# Side-chain substitutions at an antibody interface with a DUF3768 protein

The surface covered on the target, a bacterial DUF3768 domain-containing protein, comprised a nonpolar patch on its β-strands, neighboring loops rich in histidines and acidic residues, and the C-terminal tyrosine. The binder was an antibody Fv.

Target sequence: MSHDTDLIRSLNDDLRKHLIGGGAVMTPGVAALGQSFVERAVKTLAAFDDFHHANDPHQEHDMGVFEIDGHALMFKIDYYDKTLQYHSPDPANPKVTERVITLMLAEEY

Starting Fv: VH: QVQLVQSGAEVKKPGASVKVSCKASGYTFEDYFMHWVRQAPGQGLEWMGYIIISLDFTKYNEKFKGKATMTSDTSASTAYMELSSLRSDDTAVYYCARLAHRPKDRDYWGQGTTVTVSS VL: DIVMTQSPSTLSASVGDRVTITCKASQSIRYKLAWYQQKPGKAPKLLISDASTLQSGVPSRFSGSGSGTEFTLTISSLQPDDFATYFCQQNLKTPFTFGQGTKLEIK

Here is the predicted structure of the unmutated complex.
């Protein structure tokens, strides 16, 4: 149980911090705020550490919200199967998982 | 453990307003989204919007912009939804809910608040 | 808005029957579909998340399948407790729209 959670969290952290081990998507609303905003948003995403039991009850670090310049943003990591059509059969196993992080304005969710 | 307890039934006349409360317990209120969902008599469910309590950010379904105002009071662990300029077609049960956003999340729903608008 | 269309609107069945309820999305929602059960006077209860993930405490006779635009909820052997209204909901993007519901009645 905790081994799988630790693996999932580590894979999610690598993707969030370094954009490695999966796909990364930015929504049109975020992109439209300009390159300087996007660079700050990606840096804030990488530095995000406001995880605690109440907002991260499964300890996977797969979702978070933050604010930049009055814009509410969120990130969400989804665990797809290799076809990108279904939920992953085992999110702790990268061989069967396509992990995708999406950075979006809260209003686009 | 997690509970959402809503205020009691309301009977209102057209043109009035009503404020429904949703008191949360068993979790850290400000760390989650709160959703509102309505159900007119004999009808399906309609998502009305959510509030990200930690950011005081609201997203409304366009259908309910200008009708509904969603707020929260973190010191009371309570979310509110106010409906203005009530019409007979605002008659419904209104639910607050902490909906699942992650595969392992559970949903938690209030018991619902019946708002009846009649002349 | 993503429109969710359920069929049938009403389904009559007997205890022990196998039933299938279908939900169709107006555009791809990948696997971001939930199934809810609602009994009269009660709040909806989440049965299945992400198209196929059974919620804790939900009997194994319930199952879900599908991706993209077409999804099914199957009850393999109806029990008396299963007569209720069932809703699908997409949670890919706001507004998080529900299907119109399927009322499952005793035959």
């Amino acid at each position: 149980m905790s081994h799988d959670t630790d693996l999932i969290r580590s894979l999610n952290d690598d993707l969030r911090k370094h954009l490695i081990g999966g796909g990364a998507v930015m929504t049109p609303g975020v992109a439209a705020l300009g390159q300087s905003f996007v660079e700050r948003a990606v840096k804030t995403l990488a530095a995000f550490d406001d995880f605690h039991h109440a907002n991260d009850p499964h300890q996977e670090h797969d979702m978070g919200v933050f604010e930049i310049d009055g814009h509410a943003l969120m990130f969400k990591i989804d665990y797809y199967d290799k076809t990108l059509q279904y939920h992953s059969p085992d999110p702790a196993n990268p061989k069967v998982t396509e992990r995708v992080i999406t950075l979006m304005l809260a209003e686009e969710y | 453990q997690v509970q959402l307890v809503q205020s009691g039934a309301e009977v209102k006349k057209p043109g009035a307003s009503v404020k429904v409360s949703c008191k949360a317990s068993g979790y850290t209120f400000e760390d989650y989204f709160m959703h509102w969902v309505r159900q007119a008599p004999g009808q399906g469910l309609e998502w009305m919007g959510y509030i990200i309590i930690s950011l005081d950010f609201t997203k409304y379904n366009e259908k309910f912009k200008g009708k509904a105002t969603m707020t929260s009071d973190t010191s009371a662990s309570t979310a509110y939804m106010e409906l203005s300029s009530l019409r007979s077609d605002d008659t419904a049960v209104y639910y607050c809910a902490r909906l699942a956003h992650r595969p392992k999340d559970r949903d938690y729903w209030g018991q619902g608040t019946t708002v009846t608008v009649s002349s | 808005d993503i429109v969710m269309t359920q069929s049938p609107s009403t389904l009559s069945a007997s205890v022990g029957d196998r039933v299938t309820i279908t939900c169709k999305a107006s555009q791809s929602i990948r696997y971001k579909l939930a199934w809810y059960q609602q009994k009269p006077g009660k709040a909806p209860k989440l049965l299945i998340s992400d198209a196929s993930t059974l919620q804790s405490g939900v009997p194994s006779r319930f199952s879900g399948s599908g991706s993209g635009t077409e999804f099914t909820l199957t009850i393999s052997s109806l029990q008396p407790d299963d007569f209720a209204t069932y809703f699908c909901q997409q949670n890919l993007k706001t507004p998080f729209t529900f299907g119109q519901g399927t009322k499952l009645e005793i035959k």

All structures and binding changes came from computational prediction, with none measured experimentally. Binder residues carry the prefix HC (heavy chain) or LC (light chain), and unprefixed residues belong to the target. Numbering is sequential along each chain. Each variant was made from, and compared with, the incumbent, the best design up to that point.

## The heavy-chain loops and CDR-L1

HC R102->Y + LC Y31->W, in CDR-H3 and CDR-L1, was predicted to diminish binding. The new tyrosine kept the arginine's hydrogen bond to the N55 backbone and its packing against D62 and M63, but lost the salt bridge to D62. LC W31 covered Y80, Y86 and H87 as before. The lost charge pair was a plausible cause, although neither substitution was tested alone.

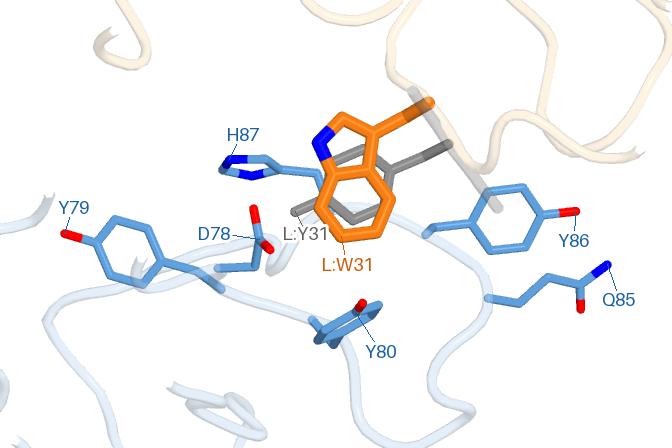
LC Y31->W, with the old side chain in gray, the new one in orange, and target residues including Y80, Y86 and H87 in blue. Only one of the repeated predictions is pictured each time, with dashes for its possible hydrogen bonds; the text follows the consensus of the predictions, so the two can differ.

HC S54->R, in CDR-H2, left predicted affinity about the same. The serine only grazed V65, whereas the arginine formed a salt bridge with target D50. The cost of ordering and desolvating a long, charged side chain may have offset this gain.

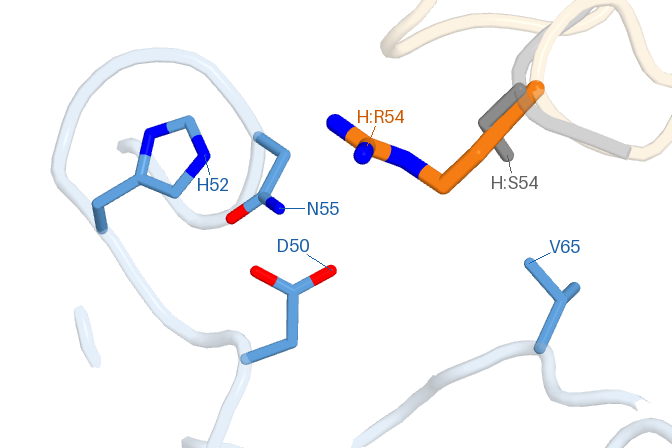
HC S54->R with target D50, H52, N55 and V65.

HC H101->L + HC R102->G, both in CDR-H3, came out behind in the prediction. Leucine preserved the bond from its backbone to K76 but lost the histidine's packing against M63 and Y109 and its hydrogen bond to Y109. Glycine retained none of the arginine's contacts, including the D62 salt bridge. Either loss could have contributed.

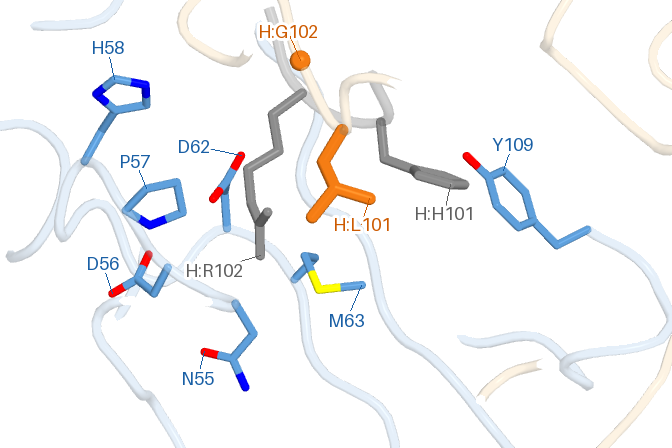
HC H101->L + HC R102->G with target N55, D62, M63 and Y109.

HC I52->L, in CDR-H2, came out roughly level with the incumbent. Both isomers rested against V65, although HC F33 lost its own contact with that residue. An aliphatic side chain of this size appeared sufficient, whatever its branching.

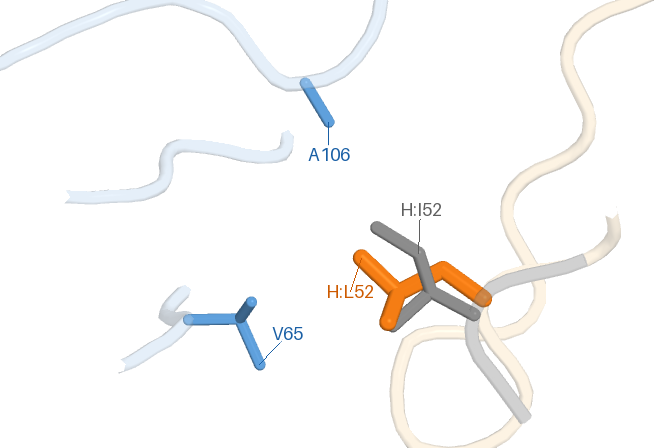
HC I52->L with target V65 and A106.

With HC L55->Y, in the same loop, predicted affinity fell sharply. The leucine had lain against the nonpolar strand residues V65, F66 and A72. The variant could not be placed reliably on the target, so a poor fit of the larger, more polar ring remained an inference.

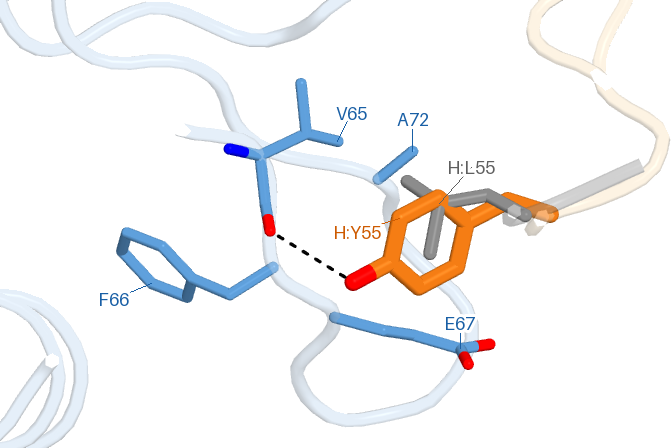
HC L55->Y with target V65, F66, E67 and A72.

HC H101->W made little difference to predicted binding. Tryptophan gave up the hydrogen bonds to K76 and Y109 but spread across M63, G64, V65 and M74, while HC R102 gained a salt bridge to D56. The new interactions apparently balanced those lost.

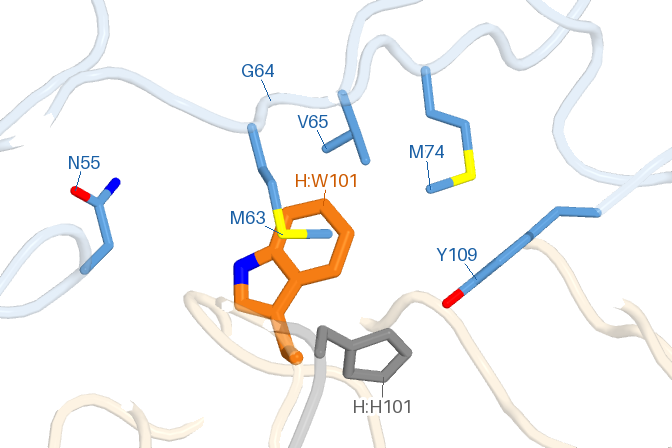
HC H101->W with target M63, G64, V65, M74 and Y109.

LC Y31->H was essentially neutral in the calculation. Histidine met Y80, Y86 and H87 as tyrosine had, suggesting that this aromatic cluster could accept a smaller ring and did not require the hydroxyl.

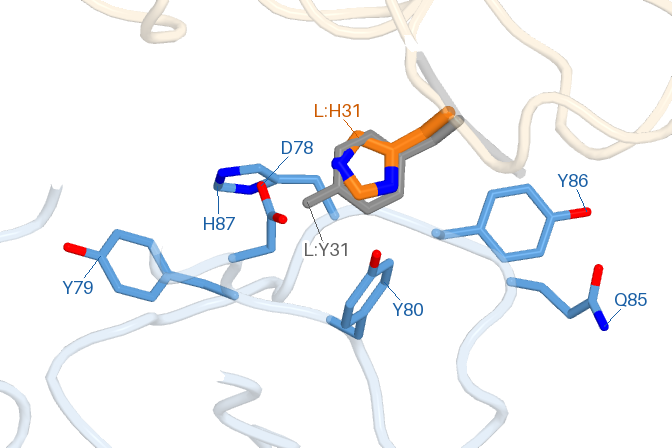
LC Y31->H with target Y80, Y86 and H87.

## The nonpolar patch beneath CDR-H1 and CDR-H2

HC F33->S + LC K93->L, in CDR-H1 and CDR-L3, was strongly disfavored by the calculation. The phenylalanine had contacted M63, V65, M74 and Y109, whereas the lysine only brushed E108 and Y109. No dependable binding geometry emerged. Removal of the ring seemed the likelier cause, but the pairing left this unresolved.

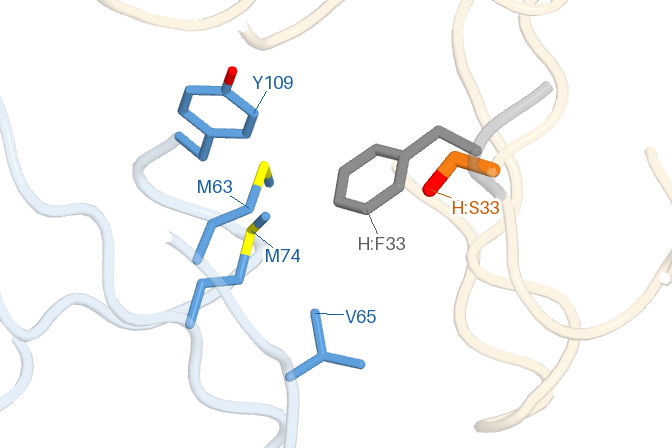
HC F33->S with target M63, V65, M74 and Y109.

HC I52->F was predicted to diminish binding greatly. Isoleucine had sat against V65, but the variant's placement was too uncertain to assign contacts. Since leucine had been tolerated, the site probably lacked room for a rigid aromatic ring.

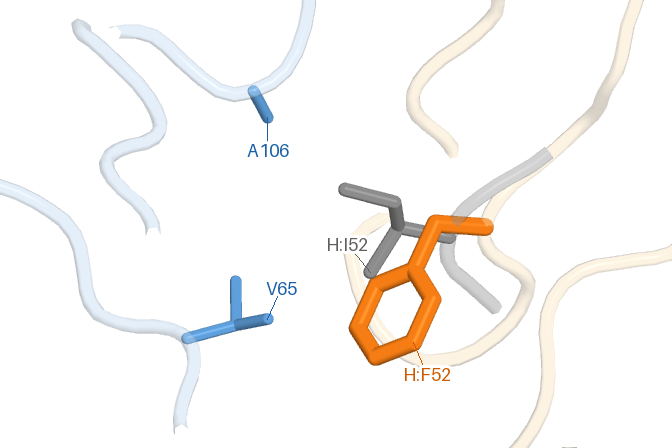
HC I52->F with target V65 and A106.

HC F57->L, in CDR-H2, came out far behind in the prediction. The ring had spanned strand residue A72 and helical residues A106 and E107. Leucine may have been too small to bridge them, although no trustworthy model of the complex was obtained. The starting design remained the incumbent.

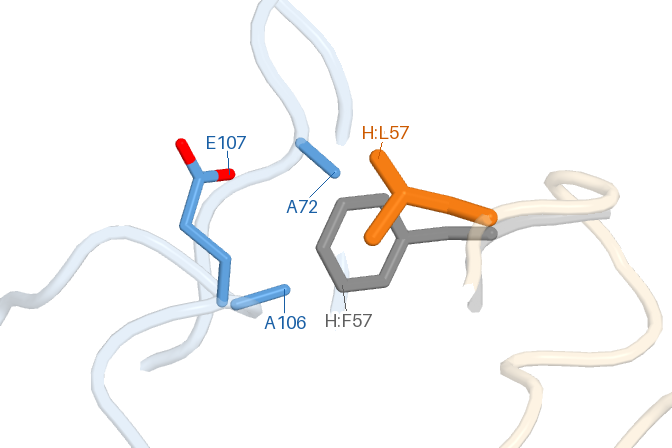
HC F57->L with target A72, A106 and E107.

## The aromatic cluster and the surroundings of Y109

LC Y31->F + LC T94->S, in CDR-L1 and CDR-L3, was predicted to boost binding and became the incumbent. Phenylalanine kept the contacts with Y80, Y86 and H87 and added Y79. Serine lost the threonine's packing against Y109 but still bonded to that residue's backbone through both its main chain and its hydroxyl. A less polar ring, a less crowded C-terminus, or both could have accounted for the gain.

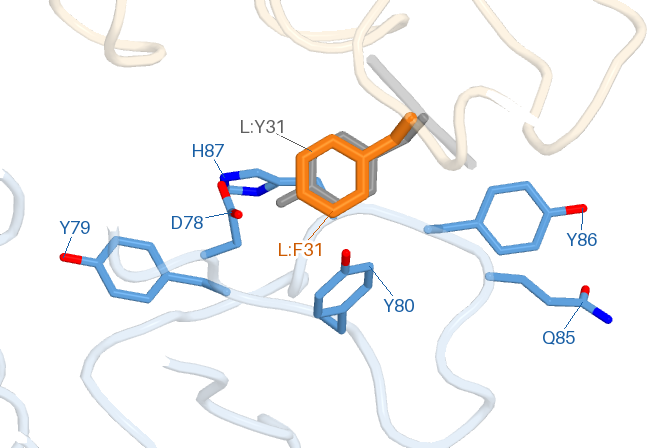
LC Y31->F with target Y79, Y80, Y86 and H87.

On this background, HC F33->V + HC Y50->F caused predicted affinity to fall steeply. Valine made no persistent contact with the nonpolar patch that the ring had covered. HC F50, in CDR-H2, still lay against Y109 but lacked the hydroxyl that had bonded to the A106 backbone. The two effects could not be separated.

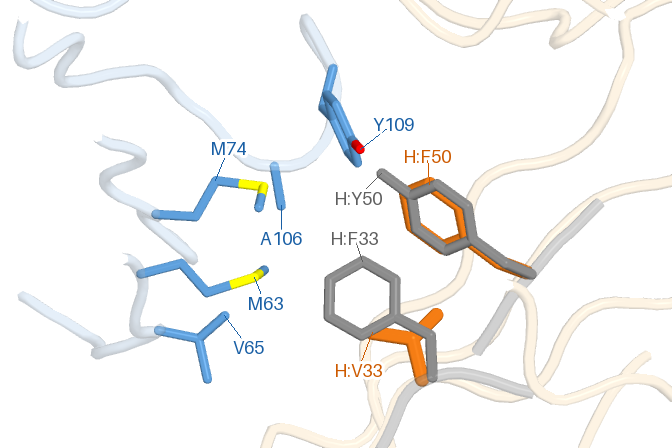
HC F33->V + HC Y50->F with target M63, M74, A106 and Y109.

HC F33->I was disfavored by the calculation. Of the ring's contacts with M63, V65, M74 and Y109, only a glancing one with M74 survived. This single substitution suggested that hydrophobicity was insufficient without the reach of the ring.

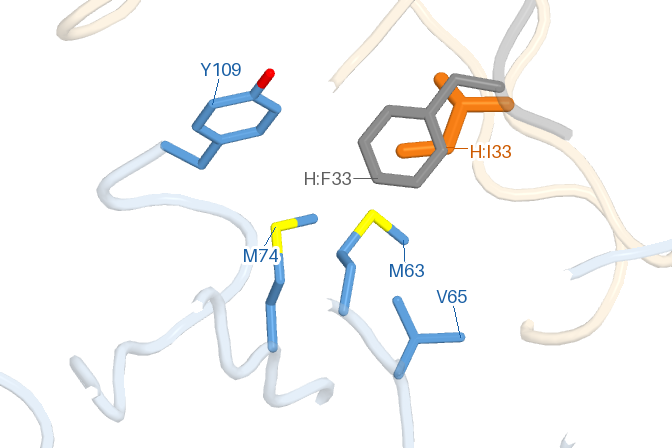
HC F33->I with target M63, V65, M74 and Y109.

HC F33->Y came out far behind the incumbent in the prediction. Tyrosine retained only the Y109 contact, and HC Y50, HC I52 and HC H101 also lost interactions. A hydroxyl is costly to bury among methionines and valine without a bonding partner, which may have displaced the ring and disturbed its neighbors.

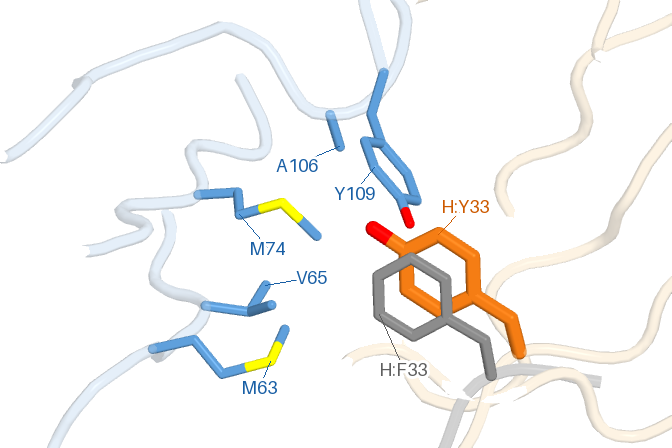
HC F33->Y with target M63, V65, M74 and Y109.

LC S94->W was predicted to diminish binding severely. The main-chain hydrogen bond with Y109 persisted, but the bond from the serine hydroxyl disappeared, as did the packing of HC Y50 against Y109 and HC I52 against V65. The bulky indole probably crowded the target's C-terminus.

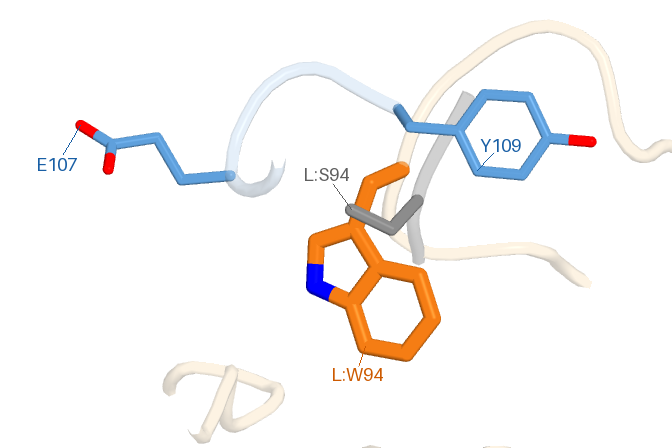
LC S94->W with target E107 and Y109.

## The target loops bearing H87 and H52

With HC P103->S, in CDR-H3, predicted affinity rose, and the substitution was carried forward. Proline had made only marginal contact with H87, whereas serine formed a hydrogen bond to it. Elsewhere, HC D31 gained packing against H52. The new bond offered the simplest explanation, although releasing the proline's backbone constraint might also have helped.

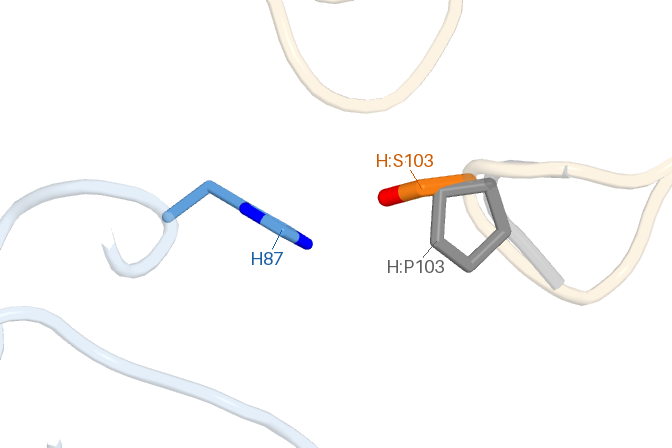
HC P103->S with target H87.

HC E30->D, in CDR-H1, was favored by the calculation and was retained. Glutamate had made no lasting contact with the target, and the shorter aspartate only skimmed H52 and A54. These contacts did not explain the gain.

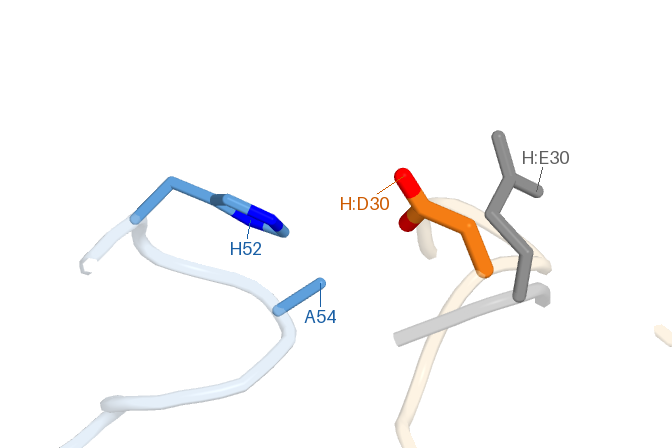
HC E30->D with target H52 and A54.

## The complete interface

The best design combined HC E30->D + HC P103->S + LC Y31->F + LC T94->S. It came out far ahead of the starting Fv in the prediction, and its interface was modelled with confidence.

Final Fv: VH: QVQLVQSGAEVKKPGASVKVSCKASGYTFDDYFMHWVRQAPGQGLEWMGYIIISLDFTKYNEKFKGKATMTSDTSASTAYMELSSLRSDDTAVYYCARLAHRSKDRDYWGQGTTVTVSS VL: DIVMTQSPSTLSASVGDRVTITCKASQSIRFKLAWYQQKPGKAPKLLISDASTLQSGVPSRFSGSGSGTEFTLTISSLQPDDFATYFCQQNLKSPFTFGQGTKLEIK

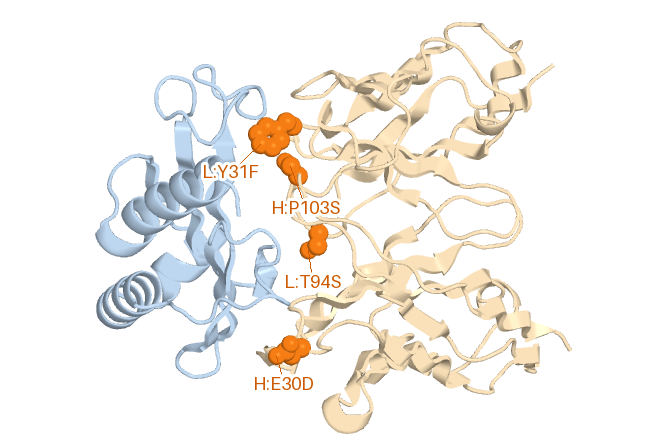
The final complex, with the target in pale blue, the binder in pale orange, and side chains that differ from the start as orange spheres.

Over the target's nonpolar patch, the predictions favored closely fitted hydrophobic side chains: phenylalanine at HC 33 and HC 57, leucine at HC 55, and isoleucine or leucine at HC 52. Near the C-terminus, they favored a small hydroxyl-bearing residue at LC 94. The cluster of Y80, Y86 and H87 accepted several rings at LC 31, with phenylalanine preferred when paired with LC S94.

At the target's loops, the predictions favored serine at HC 103 for H87 and, for unclear reasons, aspartate at HC 30. They also supported keeping HC R102 opposite D62 and HC Y50 beside the A106 backbone, although that evidence came only from paired substitutions. HC 101 accepted histidine or tryptophan. The salt bridges from HC K104 to E60 and from LC K32 to D78 were retained but never tested.

The changes to avoid, according to the predictions, were shrinking the rings at HC 33 or HC 57, adding a hydroxyl at HC 33, and introducing bulky aromatics at HC 52, HC 55 or LC 94.